# An antibody Fv against PurS

The binder covers a surface of PurS built from a helix, the strands beside it and neighboring loops, where hydrophobic patches lie among charged side chains. The target, from Bradymonadales, is the PurS subunit of phosphoribosylformylglycinamidine synthase. All structures here are model-generated, and every effect on binding is predicted from them rather than measured.

Target sequence: MPRARVLIHNRKGVFDPAGKVVEGGLERLGHQVKSVKVGKVIDLHFESGTSEEILAQVEKMCRELLVNPVIEDYVVEIEE

Starting Fv: VH: QVQLVQSGAEVKKPGSSVKVSCKASGYISIQLRINWVRQAPGQGLEWMGRVLVYIGLTDYAEKFKKRVTITADKSTSTAYMELSSLRSEDTAVYYCARPSNMDRALEYWGQGTLVTVSS VL: EIVLTQSPDFQSVTPKEKVTITCSANSAVVDVYWYQQKPDQSPKLWVHGTDDLVSGVPSRFSGSGSGTDFTLTINSLEAEDAATYYCHHGDWDTNTFGGGTKVEIK

The two are predicted to dock like this:
Amino acid sequence: MPRARVLIHNRKGVFDPAGKVVEGGLERLGHQVKSVKVGKVIDLHFESGTSEEILAQVEKMCRELLVNPVIEDYVVEIEE
Amino acid sequence: QVQLVQSGAEVKKPGSSVKVSCKASGYISIQLRINWVRQAPGQGLEWMGRVLVYIGLTDYAEKFKKRVTITADKSTSTAYMELSSLRSEDTAVYYCARPSNMDRALEYWGQGTLVTVSS
Amino acid sequence: EIVLTQSPDFQSVTPKEKVTITCSANSAVVDVYWYQQKPDQSPKLWVHGTDDLVSGVPSRFSGSGSGTDFTLTINSLEAEDAATYYCHHGDWDTNTFGGGTKVEIK
Repeated sequence: MPRARVLIHNRKGVFDPAGKVVEGGLERLGHQVKSVKVGKVIDLHFESGTSEEILAQVEKMCRELLVNPVIEDYVVEIEE
Repeated sequence: QVQLVQSGAEVKKPGSSVKVSCKASGYISIQLRINWVRQAPGQGLEWMGRVLVYIGLTDYAEKFKKRVTITADKSTSTAYMELSSLRSEDTAVYYCARPSNMDRALEYWGQGTLVTVSS
Repeated sequence: EIVLTQSPDFQSVTPKEKVTITCSANSAVVDVYWYQQKPDQSPKLWVHGTDDLVSGVPSRFSGSGSGTDFTLTINSLEAEDAATYYCHHGDWDTNTFGGGTKVEIK
């Protein structure tokens, strides 16, 4: 069963409230990090398709709905 | 080691076409995107377009979309940029470039291809 | 369409002095990228997303800015920093470069 994983994160310079909360929590626990970014993962399952067919569909879905191009970047991983 | 290797310099007549190739090697992903950027002598950088090599999906700069055709051969990880109806102002170094992972910055650049358009 | 305007076009600066390069967008952008280019060489990515120096870039460089106004600063100019610097904004379907700022050693 073909699958695509879309890994989405805010672009650098976009405020990331979840990342700030995690950063503060890590500091309170005694960890030092330069910064924290929190992203999202969208897993898509397909009935059928080659990696090429799936990538074409997923790229369209990202442009139309899954990813906000103003504030987010993404990576696609495909498994047939 | 990521590399982008371009085809050699060309001299062309006005009104003709040129096709420049760019072969990617090293880390290759299903999302390999090759951008084309030109630079006229003593001038700045000008983005022309891009191709997602694996599926041939293209985006073109408005200035060039009527004259440029960008194609790809996924089996060799090679992109091609063809510019038609050449004019003297098309004399430039043509670069290919690709972004780093999860970034829109153009981290890796080819060596550049000088195209000279003269009568 | 996003247009990036760099200022100044050219700077001749005494070694160890501060260099300031500005990049202004015609409407708000999330970030910009900076490139260094020396004569007869390909551009090199110099700063990721506004303020994140590429590995190997000297700490005398810094980037800053938000909205429409972005700055690349060299706080103590060295001879090897003489180059042309470009800002860049990228969208999924378009990319825009500033006109460049040439920095020379006086």

Binder residues are marked HC (heavy chain) or LC (light chain), and unmarked residues belong to the target. Numbering runs sequentially along each chain and follows no antibody scheme. Each trial alters the incumbent, the best design so far.

## The heavy-chain loops along the strands and helix

Trial 1 pairs HC M102->A with LC Y33->Q. The methionine rests against H9 and V75, while the tyrosine grazes R11. Under these swaps, predicted affinity holds steady. The alanine only brushes D73, Y74 and V75, and the glutamine finds no lasting partner, so neither large side chain seems essential.

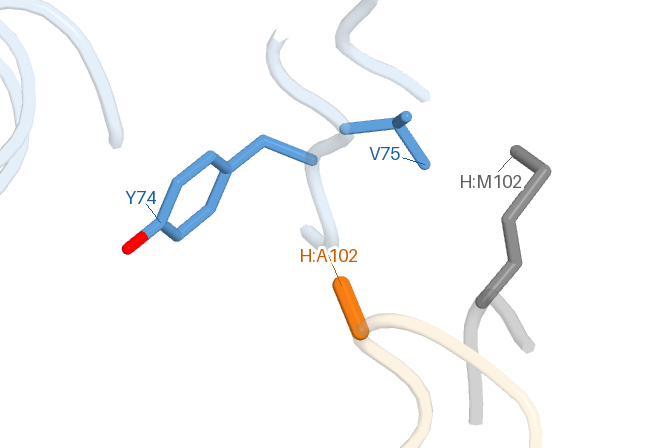
HC M102->A near target Y74 and V75, with the old binder laid onto the new pose (old side chain gray, new orange, target residues blue). These views use one predicted model apiece and draw its polar contacts as dashes; only those that persist from model to model count as bonds in the text.

Trial 2 is HC R104->S. The arginine forms a salt bridge with D73 and hydrogen bonds to the backbone of P69 and E72, but also lies against the positive R11. Against the incumbent, the swap is predicted to leave binding unchanged. Serine keeps none of these contacts. Perhaps repulsion from R11 was offsetting their benefit.

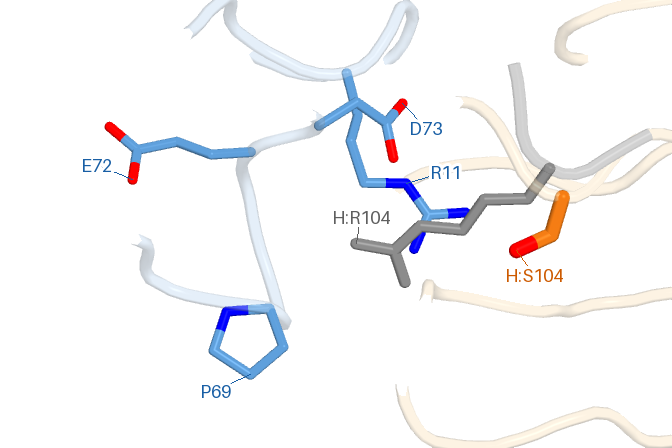
HC R104->S with target R11, P69, E72 and D73.

Trial 3, HC Q31->I, replaces a glutamine that lies against V75 and V76 and hydrogen bonds to E59 and the V76 backbone. With the incumbent as baseline, it lowers predicted affinity. No reliable pose emerges. Isoleucine's side chain cannot form hydrogen bonds, so it may leave the strand's backbone without a partner.

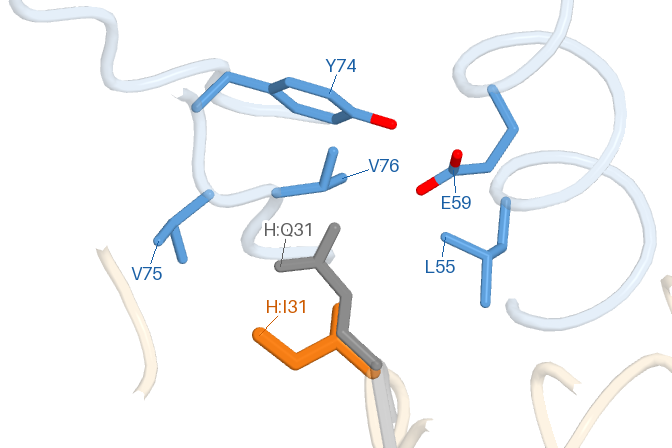
HC Q31->I with target L55, E59, Y74, V75 and V76.

Trial 4, HC R104->D, reverses the charge of the arginine lying between R11 and D73. This variant is expected to bind about as well as the incumbent. Aspartate bridges to R11 but sits near the negative D73. With both charges nearby, either sign probably buys an attraction at the price of a repulsion.

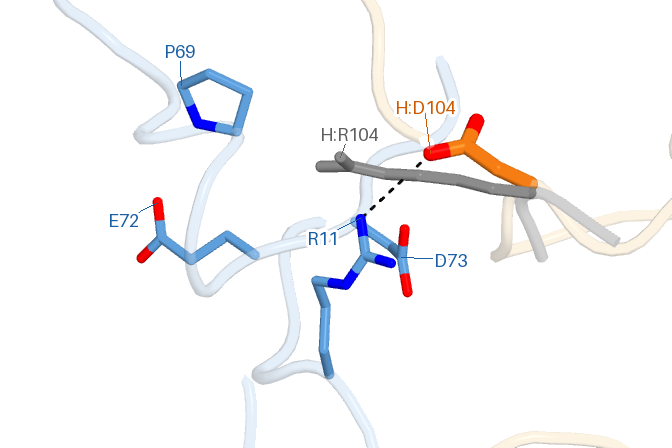
HC R104->D with target R11, P69, E72 and D73.

Trial 5 is HC I55->M, where isoleucine nestles against E52, L55 and A56 on the helix. If the binder takes on this swap, its engagement will likely be severely impaired. The variant cannot be placed with confidence. Both residues are hydrophobic, which suggests that the compact, branched shape matters.

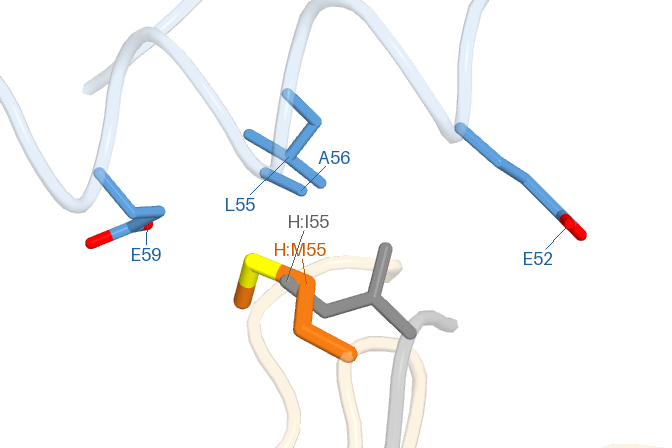
HC I55->M with target E52, L55, A56 and E59.

## Around the R11–K12 loop and the helix

Trial 6 combines HC R104->D with LC D51->K. The arginine contacts R11, P69, E72 and D73, and the aspartate forms a salt bridge with K12. The prediction for the pair is a large impairment, with no trustworthy pose. Since HC R104->D alone was neutral, suspicion falls on placing a lysine beside K12, though the two swaps could also act together.

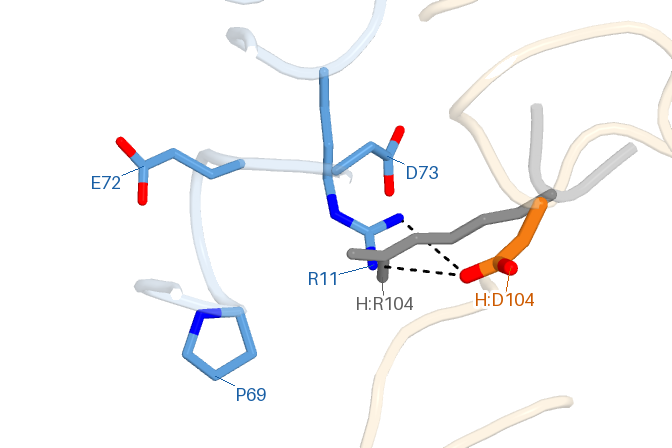
HC R104->D with target R11, P69, E72 and D73.

Trial 7, LC D31->A, removes an aspartate that bridges to R11. Under this swap, computed affinity stays level. Alanine just reaches K12, which gains contact with LC H48 and loses its bridge to LC D51. These exposed ion pairs may contribute little, since water competes well for their charges.

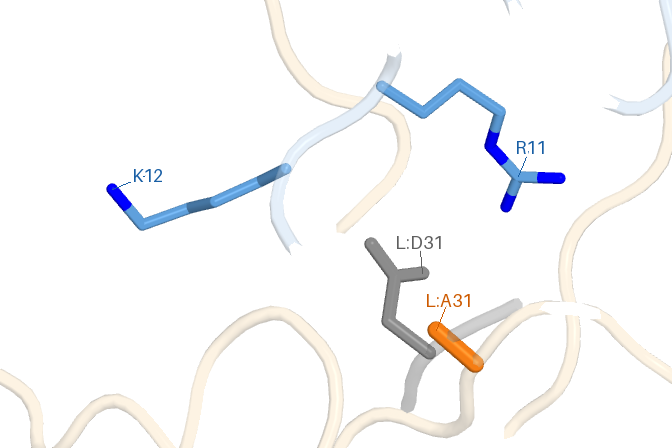
LC D31->A with target R11 and K12.

Trial 8 is HC L52->P, at a leucine that leans on E59. Against the incumbent, it is predicted to make a far poorer binder. No dependable pose results. Proline removes the leucine's reach and constrains the backbone, either of which could disturb CDR-H2 against the helix.

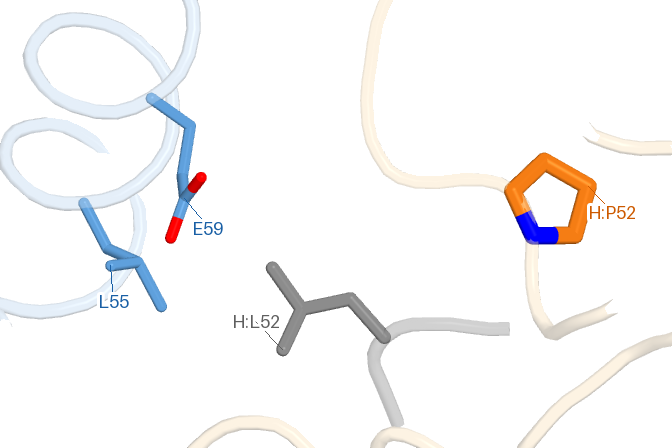
HC L52->P with target L55 and E59, the variant laid onto the earlier design's pose.

## Across both chains' contacts

Trial 9 joins HC Y54->F with LC W92->F. The tyrosine covers S51, E52 and L55, and the tryptophan lies against C62, R63, V67, P69 and Y74. Relative to the incumbent, the pair raises predicted affinity, and both swaps are carried forward. LC F92 retains R63, P69 and Y74, while HC F54 only skims E52. Smaller, nonpolar rings may settle more easily, but the contacts do not explain the gain, and neither swap can be credited alone.

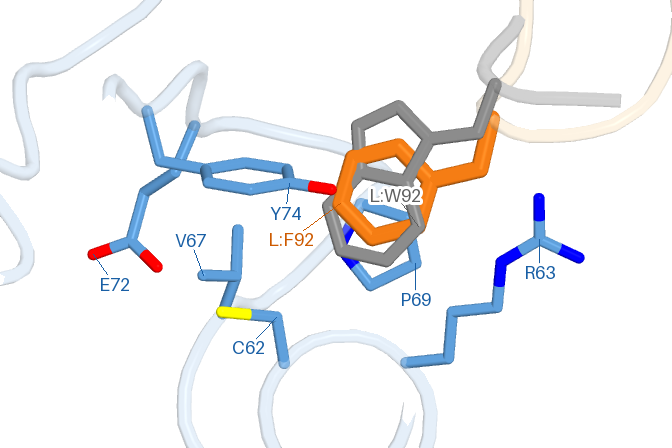
LC W92->F with target C62, R63, V67, P69, E72 and Y74.

Trial 10 makes HC R33->F and HC M102->Y. The arginine bridges to E59 and hydrogen bonds to Y74, and the methionine now forms a backbone hydrogen bond with H9. The variant is modelled as an equally effective binder. Tyrosine keeps that bond, which needs no particular side chain, while phenylalanine makes only glancing contact with E59 and Y74. The arginine's bonds look dispensable, unless the tyrosine masks their loss.

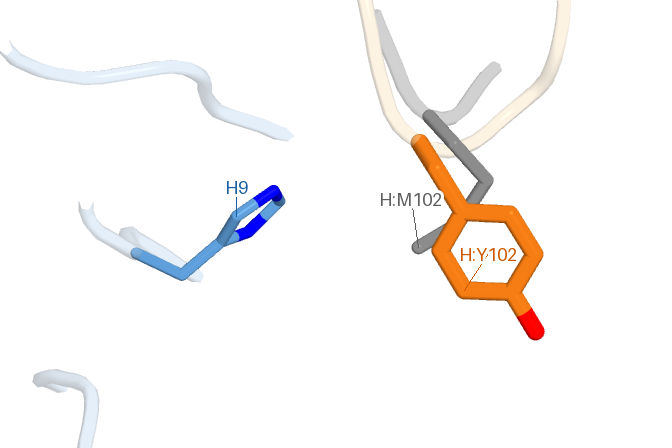
HC M102->Y with target H9.

Trial 11 makes HC R50->G and LC D52->G. The arginine sits near the like-charged R63, and the aspartate touches K12. With both swaps, engagement will likely be impaired. HC G50 has no stable contact and LC G52 hardly reaches K12, while HC R33 loses its bonds to E59 and Y74 and comes close to R63. The glycines may loosen their loops, but their separate effects are unknown.

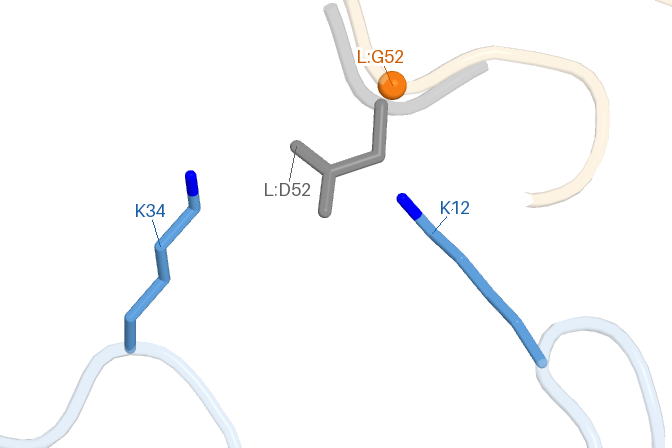
LC D52->G with target K12 and K34.

Trial 12, HC L52->G, removes the side chain resting on E59. Its probable effect is a severe impairment, and the pose is uncertain. Glycine frees the backbone where proline restricts it, yet both fare badly, which points to the lost leucine as the common cause.

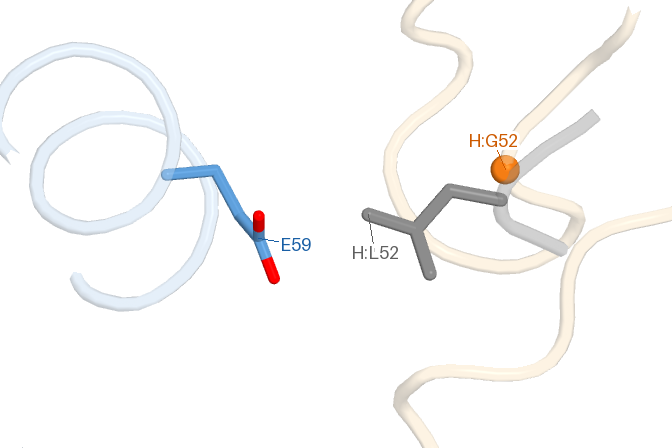
HC L52->G with target E59.

Trial 13, LC D51->E, lengthens the acid paired with K12. Under this swap, predicted affinity is about the same. Glutamate makes no persistent contact, so the bridge appears optional. The trouble in trial 6 is thus more plausibly the added positive charge than the missing acid.

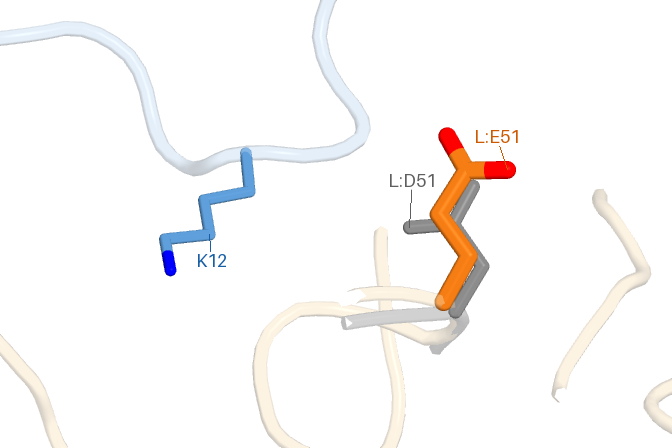
LC D51->E with target K12.

## The strand edge and adjoining loop

Trial 14, HC Q31->N, shortens the glutamine that touches V75 and hydrogen bonds to E59 and the V76 backbone. Against the incumbent, it is predicted to make a better binder, and it is kept. Asparagine gives up E59 but holds the V76 backbone bond, while HC I30 regains I78 and HC F54 settles against S51 and E52. Taken with the isoleucine result, this suggests that the site needs a hydrogen-bonding group, and that a shorter one fits more snugly.

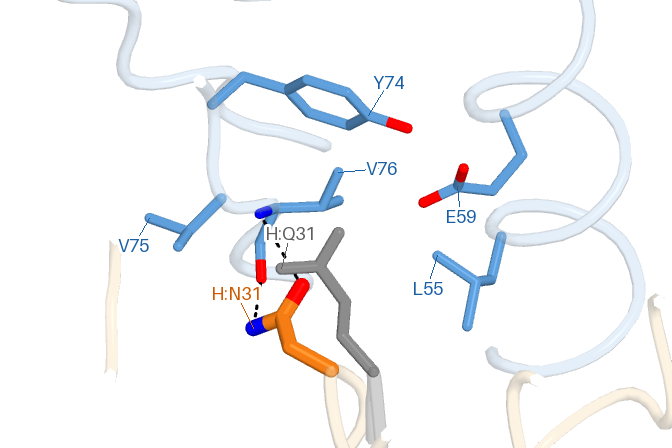
HC Q31->N with target L55, E59, Y74, V75 and V76.

Trial 15, LC D31->L, again replaces the aspartate paired with R11. From the incumbent's baseline, it raises computed affinity and is carried forward. Leucine lies against R11 and G13, and elsewhere HC L52 gains contact with L55. Alanine was neutral here, so the benefit probably comes from covering nonpolar surface, such as the arginine's stem, more than from removing charge.

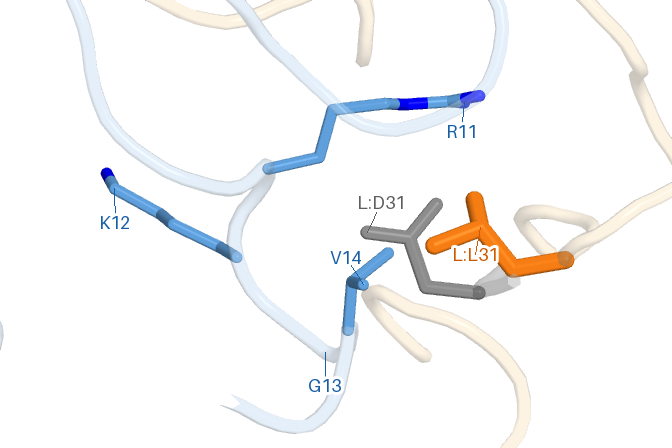
LC D31->L with target R11, K12, G13 and V14.

Trial 16 pairs HC M102->G with LC V54->E. The methionine now spreads over L7, H9, D73, Y74 and V75, while the valine has no regular contact. The variant is predicted to be a stronger binder and becomes the incumbent. Glycine forms the backbone hydrogen bond with H9, and glutamate lightly touches K12. A closer backbone approach or added negative charge near K12 could be responsible, but the trial cannot separate them.

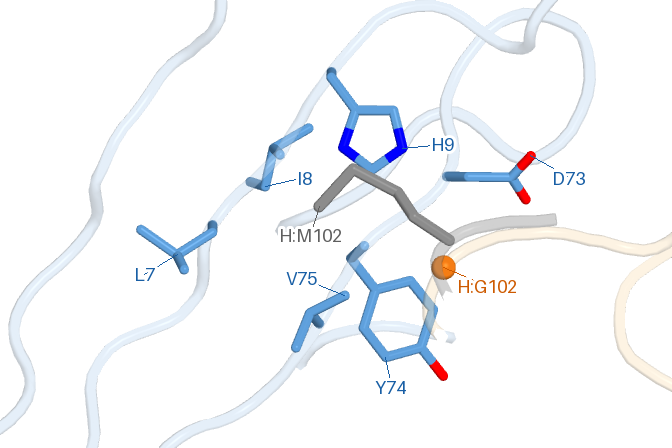
HC M102->G with target L7, I8, H9, D73, Y74 and V75.

## The whole interface

The best design overall comes from trial 16 and carries HC Q31->N, HC Y54->F, HC M102->G, LC D31->L, LC V54->E and LC W92->F. It is predicted to bind far better than the start, with a confidently modelled interface.

Final Fv: VH: QVQLVQSGAEVKKPGSSVKVSCKASGYISINLRINWVRQAPGQGLEWMGRVLVFIGLTDYAEKFKKRVTITADKSTSTAYMELSSLRSEDTAVYYCARPSNGDRALEYWGQGTLVTVSS VL: EIVLTQSPDFQSVTPKEKVTITCSANSAVVLVYWYQQKPDQSPKLWVHGTDDLESGVPSRFSGSGSGTDFTLTINSLEAEDAATYYCHHGDFDTNTFGGGTKVEIK

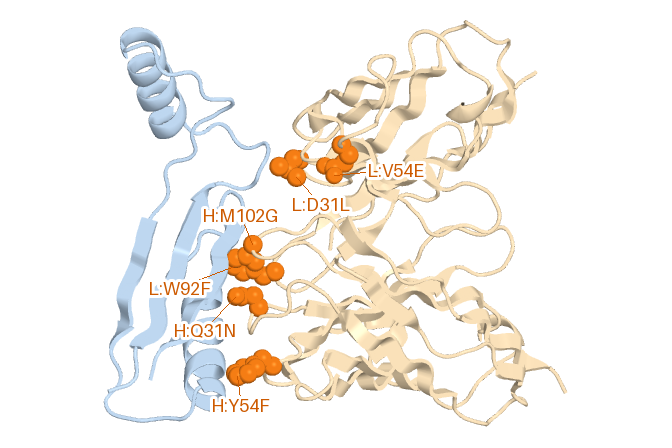
The whole final complex, with the target pale blue, the binder pale orange and side chains that differ from the start as orange spheres.

The predictions favor well-fitted hydrophobic side chains on the helix around L55, A56 and E59, especially leucine at HC 52 and isoleucine at HC 55. They favor a short amide at HC 31 to bond with the V76 backbone, and leucine at LC 31 against R11 and G13. Phenylalanines at HC 54 and LC 92 are supported only as a pair, as are glycine at HC 102 and glutamate at LC 54. HC 104 tolerates either charge or none, and several salt bridges appear expendable.

The changes to avoid are proline or glycine at HC 52, methionine at HC 55, isoleucine at HC 31, glycines together at HC 50 and LC 52, and probably a positive charge at LC 51, facing K12.